# Fitting a two-helix minibinder to a polyketide cyclase

An arginine on a loop stands out at the edge of a patch rich in leucine and valine on this target, a polyketide cyclase from Microbacteriaceae (the sequence may be one domain of it).

Target sequence: MSTTSSSTASAHGVARSGLEATWDVSTPLTPVGFYPRSGLLPAVVEVRDQTGAWDAPGQTRQLMLSDGGSVVEHTVLVDRPGRFVYELSDFQKLFGVLVSSARAEWEYSEVPGGTRIDWTYTFFARPRAGLVLRGIVSLLWGPYMRRVLPGIIAEVERQDPAHRR

Starting binder, 69 residues: SEEERRKLEERARIFKEQIEQLKEMLAGYQEELAAAGGKSPAAKENISIVKYLLKAHRKMLAEVEAALA

In silico complex, binder last:
Amino acid sequence: MSTTSSSTASAHGVARSGLEATWDVSTPLTPVGFYPRSGLLPAVVEVRDQTGAWDAPGQTRQLMLSDGGSVVEHTVLVDRPGRFVYELSDFQKLFGVLVSSARAEWEYSEVPGGTRIDWTYTFFARPRAGLVLRGIVSLLWGPYMRRVLPGIIAEVERQDPAHRR
Amino acid sequence: SEEERRKLEERARIFKEQIEQLKEMLAGYQEELAAAGGKSPAAKENISIVKYLLKAHRKMLAEVEAALA
Repeated sequence: MSTTSSSTASAHGVARSGLEATWDVSTPLTPVGFYPRSGLLPAVVEVRDQTGAWDAPGQTRQLMLSDGGSVVEHTVLVDRPGRFVYELSDFQKLFGVLVSSARAEWEYSEVPGGTRIDWTYTFFARPRAGLVLRGIVSLLWGPYMRRVLPGIIAEVERQDPAHRR
Repeated sequence: SEEERRKLEERARIFKEQIEQLKEMLAGYQEELAAAGGKSPAAKENISIVKYLLKAHRKMLAEVEAALA
């Protein structure tokens, strides 16, 4: 019996905003403009067919990518203001040959000076793609997350009324 | 340093394993294309993607091996 291999990457950071303000800006935030192209990784260029405000479980959307591919996202857990879980399927192009599905989680906690975000992505490999996927996730996706998250945190802080002074 | 050399040697071993896995994937898609009489846009695209990944991994391995020399 074969087993499905998986690869996980993470990022973390602190937003200088309250817990609920951080949740409310970051969870529904459009990925367009925050997920740029980086080497082999395509940019998110359009969101299509989003059901709902991205604020309840069972909502879906399609992300269109700069390489002509797409991926489907759906919300799994929306436990405001602490945990936000979504899953990804129907990958195309680069990730389509490597990944059967993925699961991502945003975890929010209060810390001195603001809100800590822990962002985790787990990719489940297609058959015989596990080692290649592990390399892509560790060498490309992980560093990408650690570049994306600061941009999202900056937007959280920019939208926070407490920072308007 | 000796620690840096060990890390490079481990990276080279991993890249070699990944290259072999990519070769297996390529052969599988090539068989799929042949079974379709050369008329499978999906198989052709996947072959192209895997060939690109092979080229990138071979380049990364060469860089590691040069650093070990």

Every verdict on binding comes from a predicted interface score, and the structures too are computed, not measured. Each trial mutates the parent, the best binder so far.

## Trial 1

What does F to R at position 15, in helix 1, do for a starting binder with no reliable pose on the target?

It is predicted to boost binding greatly, and this variant becomes the parent. R15 makes no stable contact with the target, so contacts do not explain the gain.

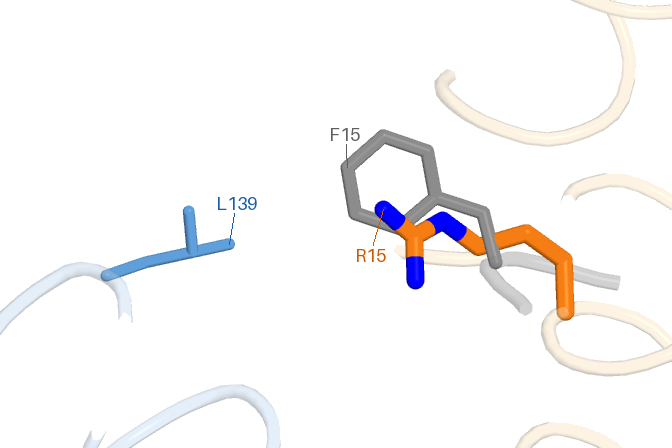
F to R at position 15 with target L139; close-ups show the old side chain in gray, the new in orange and target residues in blue. Only one of the repeated predictions is pictured each time, with dashes for its possible hydrogen bonds; the discussion ignores those that don't recur across predictions.

## Trial 2

In helix 2, I49 rests against target K93, L94 and V97. How does I to D at position 49 fare?

The predicted effect is strongly negative, and the pose becomes uncertain. This parent probably depends on the nonpolar contact that isoleucine supplies.

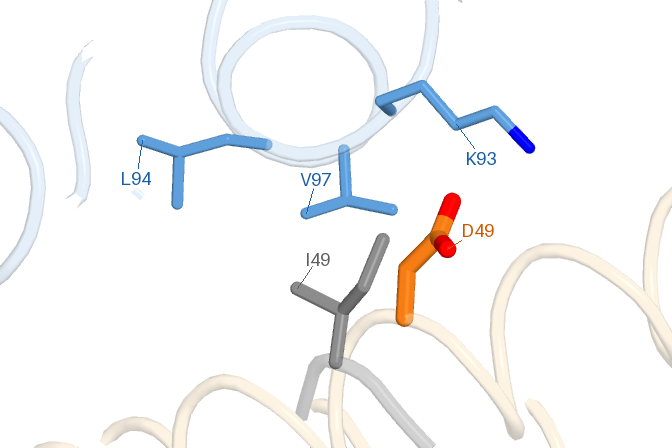
I to D at position 49, with target K93, L94 and V97.

## Trial 3

E24, in helix 1, forms a salt bridge with target R128. What follows from E to Q at position 24?

The mutation is predicted to be very harmful. Q24 only grazes R128. Glutamine keeps the shape but drops the charge, suggesting that the charge pair matters in this parent.

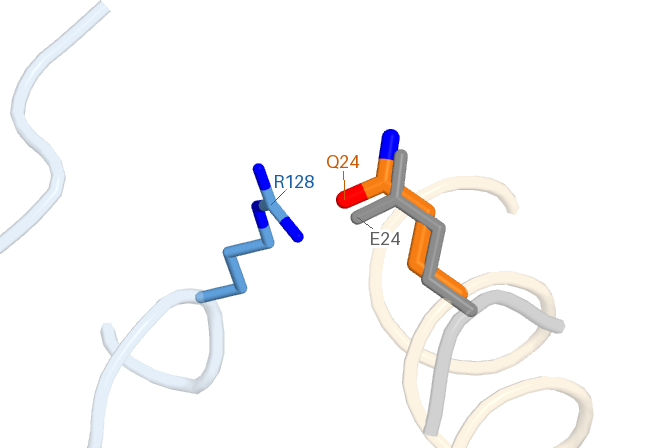
E to Q at position 24, with target R128.

## Trial 4

Q21, in helix 1, lies against target R128, A129 and L131 and hydrogen-bonds to the backbone of L131 and V132. What about Q to H at position 21?

The variant is far inferior by the score and has no dependable pose. A rigid ring may fit poorly against this stretch of backbone.

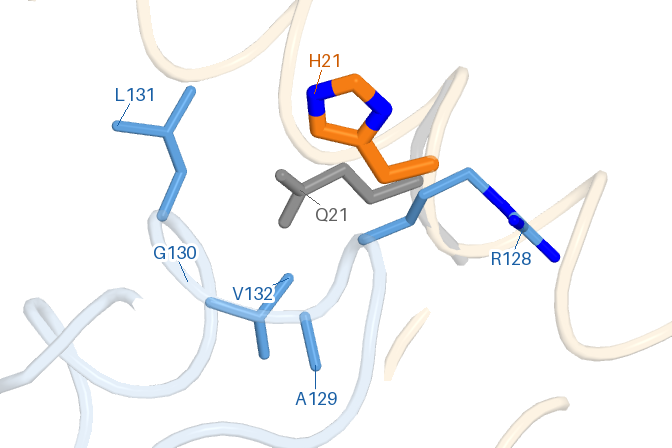
Q to H at position 21, overlaid on the parent's pose, with target R128 through V132.

## Trial 5

Q18, in helix 1, touches target L131 and V132 and hydrogen-bonds to the L131 backbone. What does Q to E at position 18 do?

It is predicted to diminish binding sharply, and no clear pose emerges. A negative charge is probably costly so close to these nonpolar side chains.

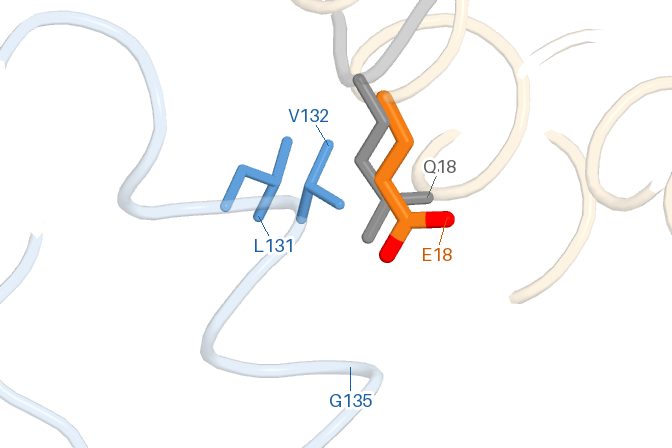
Q to E at position 18, with target L131, V132 and G135.

## Trial 6

What about Q to E at position 21, where glutamine meets target R128, A129 and L131 and bonds to the L131 and V132 backbone?

This is predicted to be helpful, and the variant becomes the parent. E21 keeps those contacts, and binder E24 now nestles against R128. The acid likely suits both the nearby arginine and the start of the target helix, where free backbone NH groups attract negative charge.

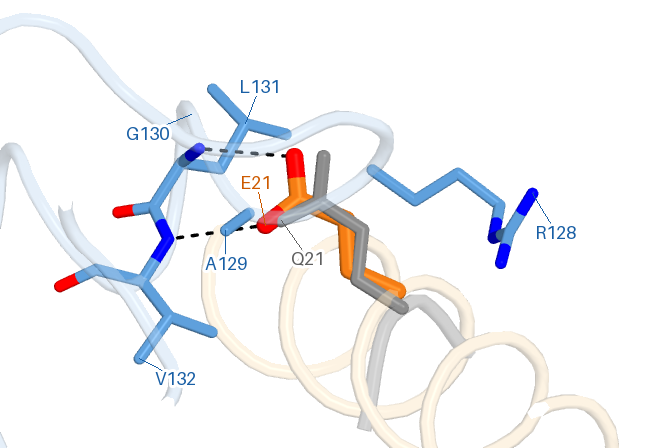
Q to E at position 21, with target R128 through V132.

## Trial 7

E21 holds those same contacts and backbone bonds. What happens with the shorter acid, E to D at position 21?

The change is predicted to be harmless but no improvement, so E21 stays. D21 touches only target R128, and binder M25 loses target L98. That these losses cost so little hints that charge matters more than reach.

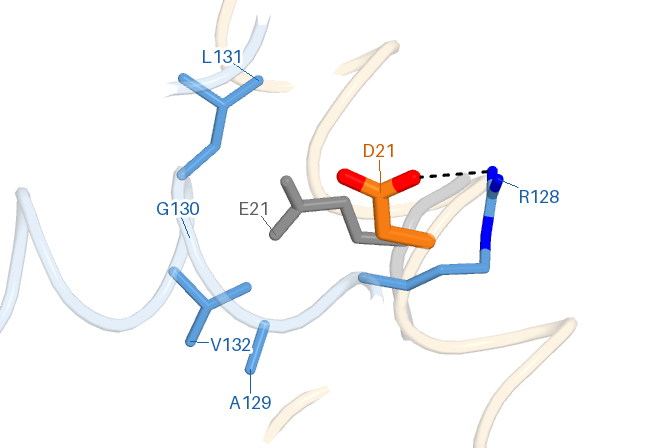
E to D at position 21, with target R128 through V132.

## Trial 8

Q18 and E21 bond to the target backbone around L131, while in helix 2 N46 touches target V97 and V50 brushes it. What comes of Q to Y at position 18, E to D at 21, N to W at 46 and V to Y at 50?

The predicted effect is heavily negative, with no reliable pose. Three new aromatic side chains may crowd the interface, though none can be blamed individually.

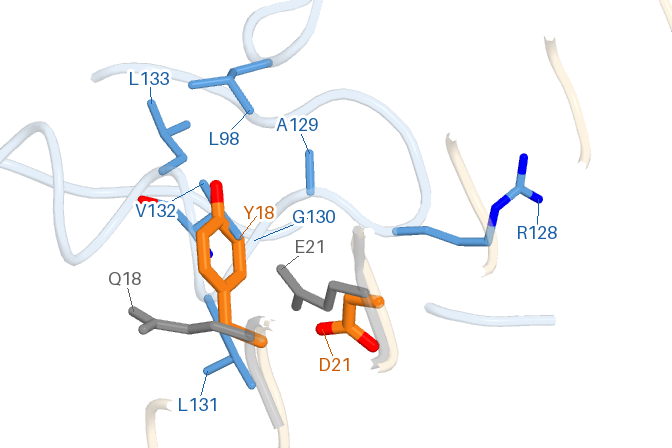
Q to Y at position 18 and E to D at 21, overlaid on the parent's pose, with target L98 and R128 through L133.

## Trial 9

E21 bonds to the target backbone, L22 touches target V132, E24 touches target R128, and E45 forms a salt bridge with target K93. How do E to D at position 21, L to G at 22, E to Q at 24 and E to M at 45 fare together?

The set is predicted to diminish binding severely, leaving the pose unresolved. Losing two acids and a nonpolar side chain could all contribute.

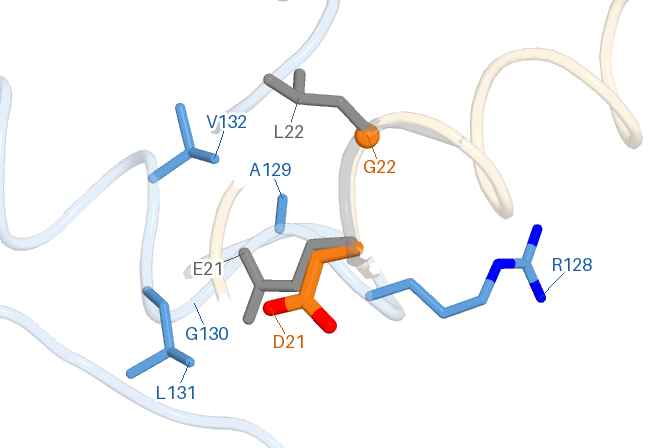
E to D at position 21 and L to G at 22, overlaid on the parent's pose, with target R128 through V132.

## Trial 10

I49 still rests on target K93, L94 and V97. What does I to D at position 49 do now that the parent carries E21?

Again the variant is far inferior by the score. D49 touches the same three residues, while binder V50 and L53 gain target V97 and L98, respectively. Pressing a charge against nonpolar side chains may outweigh the added contacts.

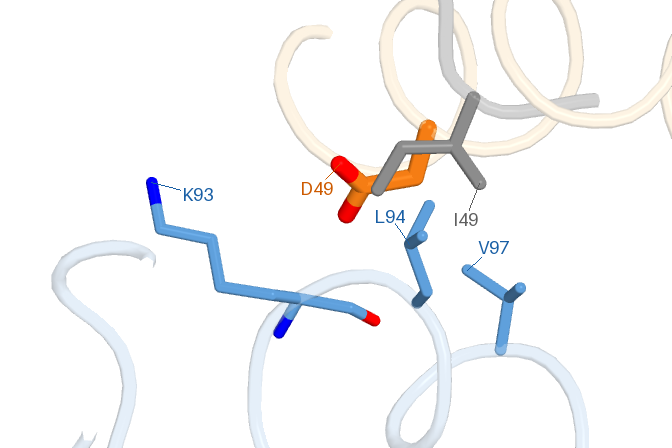
I to D at position 49, with target K93, L94 and V97.

## Trial 11

N46 lies against target V97. What is the effect of N to K at position 46?

It is predicted to be very harmful, and the pose turns uncertain. In this parent, an added positive charge may sit badly near target K93.

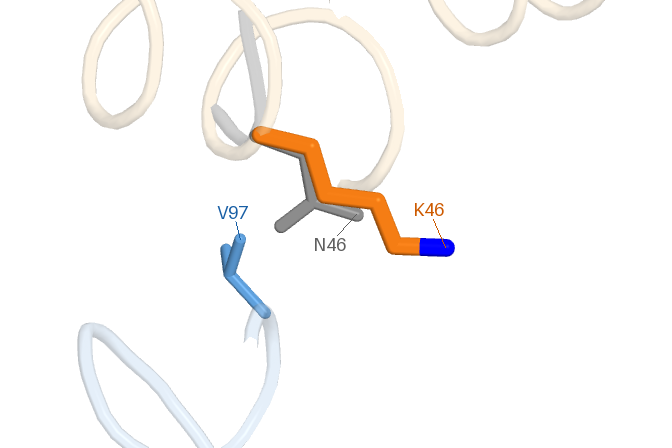
N to K at position 46, overlaid on the parent's pose, with target V97.

## Trial 12

Binder E17, E24 and L53 touch target L131, R128 and L94, respectively, and Y29 grazes target V97. What follows from E to D at position 17, E to S at 24, Y to Q at 29 and L to I at 53?

Together they are predicted to diminish binding greatly, with no convincing pose. Several contacts may weaken at once, but the causes cannot be separated.

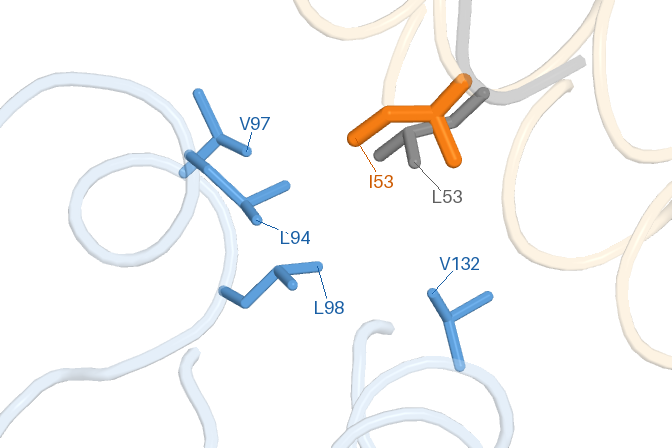
L to I at position 53, with target L94, V97, L98 and V132.

## Trial 13

L53, in helix 2, sits against target L94. How does L to F at position 53 compare?

The predicted effect is negative. F53 reaches target L98 as well as L94, but binder E17 loses its packing on target L131, as E45 does on target K93. The larger ring may nudge the binder out of position.

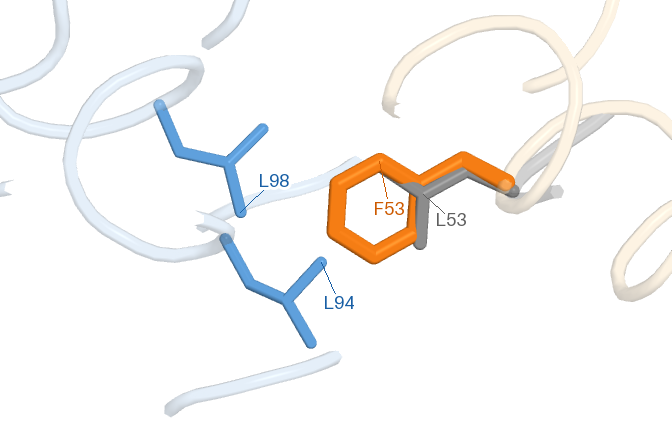
L to F at position 53, with target L94 and L98.

## Trial 14

Q18 meets target L131 and V132, N46 meets target V97, I49 meets target K93, L94 and V97, and V64 has no stable contact. What comes of Q to A at position 18, N to K at 46, I to D at 49 and V to T at 64?

The combination is superior by the score and becomes the parent. A18 touches V132, K46 touches V97, and D49 forms a salt bridge with K93 while touching L94. T64 stays clear of the target. Binder R11, I14 and R15 gain target L139, while E17, E24 and E45 lose their earlier packing.

K46 and D49 were each predicted to be very harmful alone. The binder may have shifted to accommodate them, or their charges may offset each other, but no single mutation can take the credit.

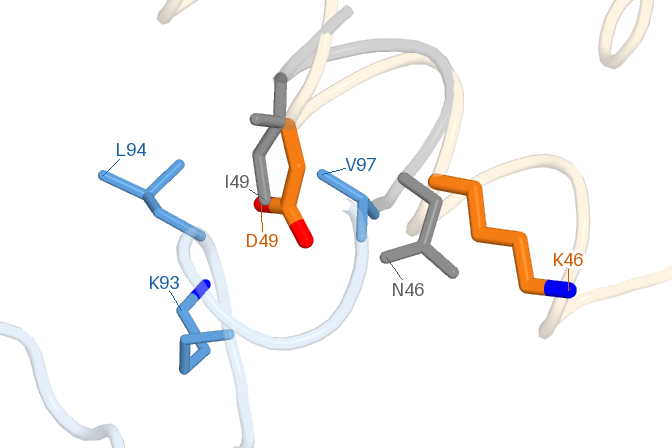
I to D at position 49 and N to K at 46, with target K93, L94 and V97.

## Trial 15

L22, in helix 1, leans on target V132. What does L to G at position 22 do?

It is predicted to be highly harmful. G22 hardly reaches V132, and binder R11, I14 and R15 lose target L139, although A18 gains target L131 and L53 gains target V132 and I136. Glycine probably leaves a gap and loosens the helix.

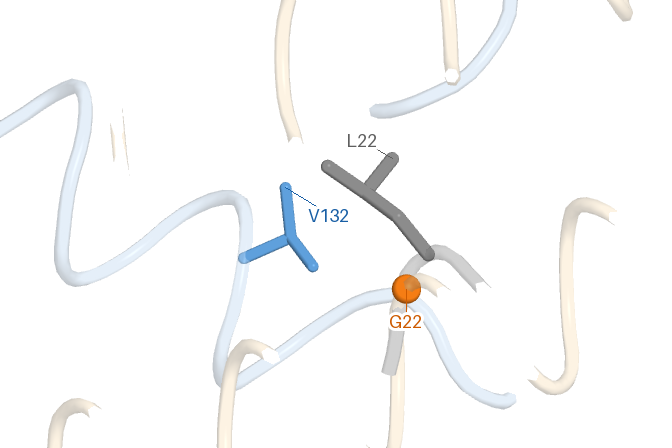
L to G at position 22, with target V132.

## Trial 16

E24 has no stable target contact in this parent. What happens with E to D at position 24?

The predicted effect is neutral, and the parent stays. D24 also makes no lasting contact, while binder L53 picks up target L40. Keeping the charge at an unengaged position plausibly changes little.

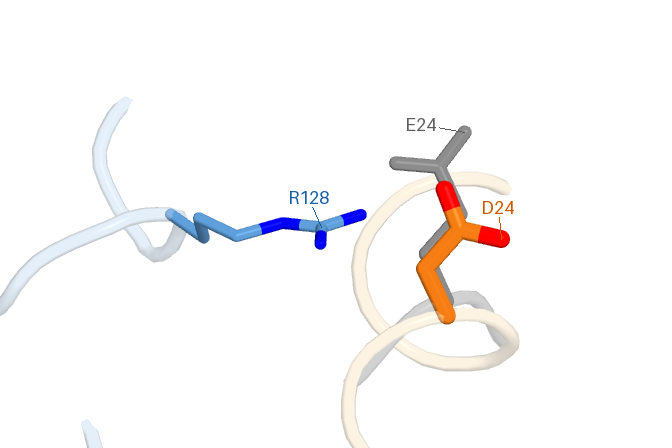
E to D at position 24, with target R128.

## Trial 17

E21 bonds to the backbone of target G130, L131 and V132, E24 has no stable contact, Y29 skims target V97, and L53 touches target L98. How do E to A at position 21, E to L at 24, Y to M at 29 and L to F at 53 fare?

The variant is far inferior by the score and lacks a trustworthy pose. Losing the acid at 21 is a plausible cause, but it is not isolated here.

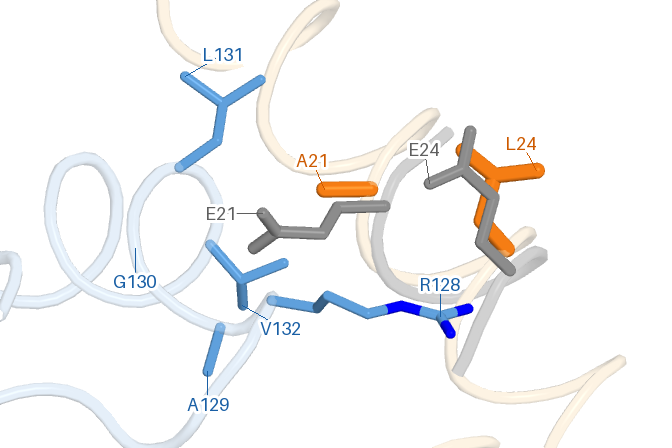
E to A at position 21 and E to L at 24, with target R128 through V132.

## What the target wants

The best design comes from trial 14 and carries R15, A18, E21, K46, D49 and T64. It is far superior to the start by the score, with a confidently predicted interface.

Final binder: SEEERRKLEERARIRKEAIEELKEMLAGYQEELAAAGGKSPAAKEKISDVKYLLKAHRKMLAETEAALA

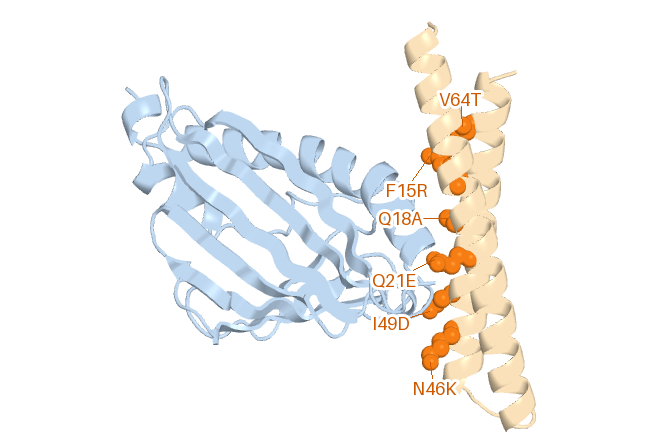
The final complex, with the target in pale blue, the binder in pale orange and side chains that differ from the start as orange spheres.

In helix 1, the predictions favor an acid at position 21, facing target R128 and the G130 to V132 backbone. Nonpolar side chains flank it: A18 and L22 on target V132, and M25 on target V97, L98 and A129. Binder R11, I14 and R15 cover target L139, and E17 pairs with target R134.

In helix 2, binder Y52, L53, A56 and H57 cover target L40, L94, L98 and I136, with leucine preferred to phenylalanine at 53. Position 49 suits isoleucine, or aspartate paired with target K93 when A18, K46 and T64 come with it.

The predictions argue against glutamate at 18, histidine at 21, glycine at 22, removing the charge at 24 while it pairs with target R128, and introducing K46 or D49 alone.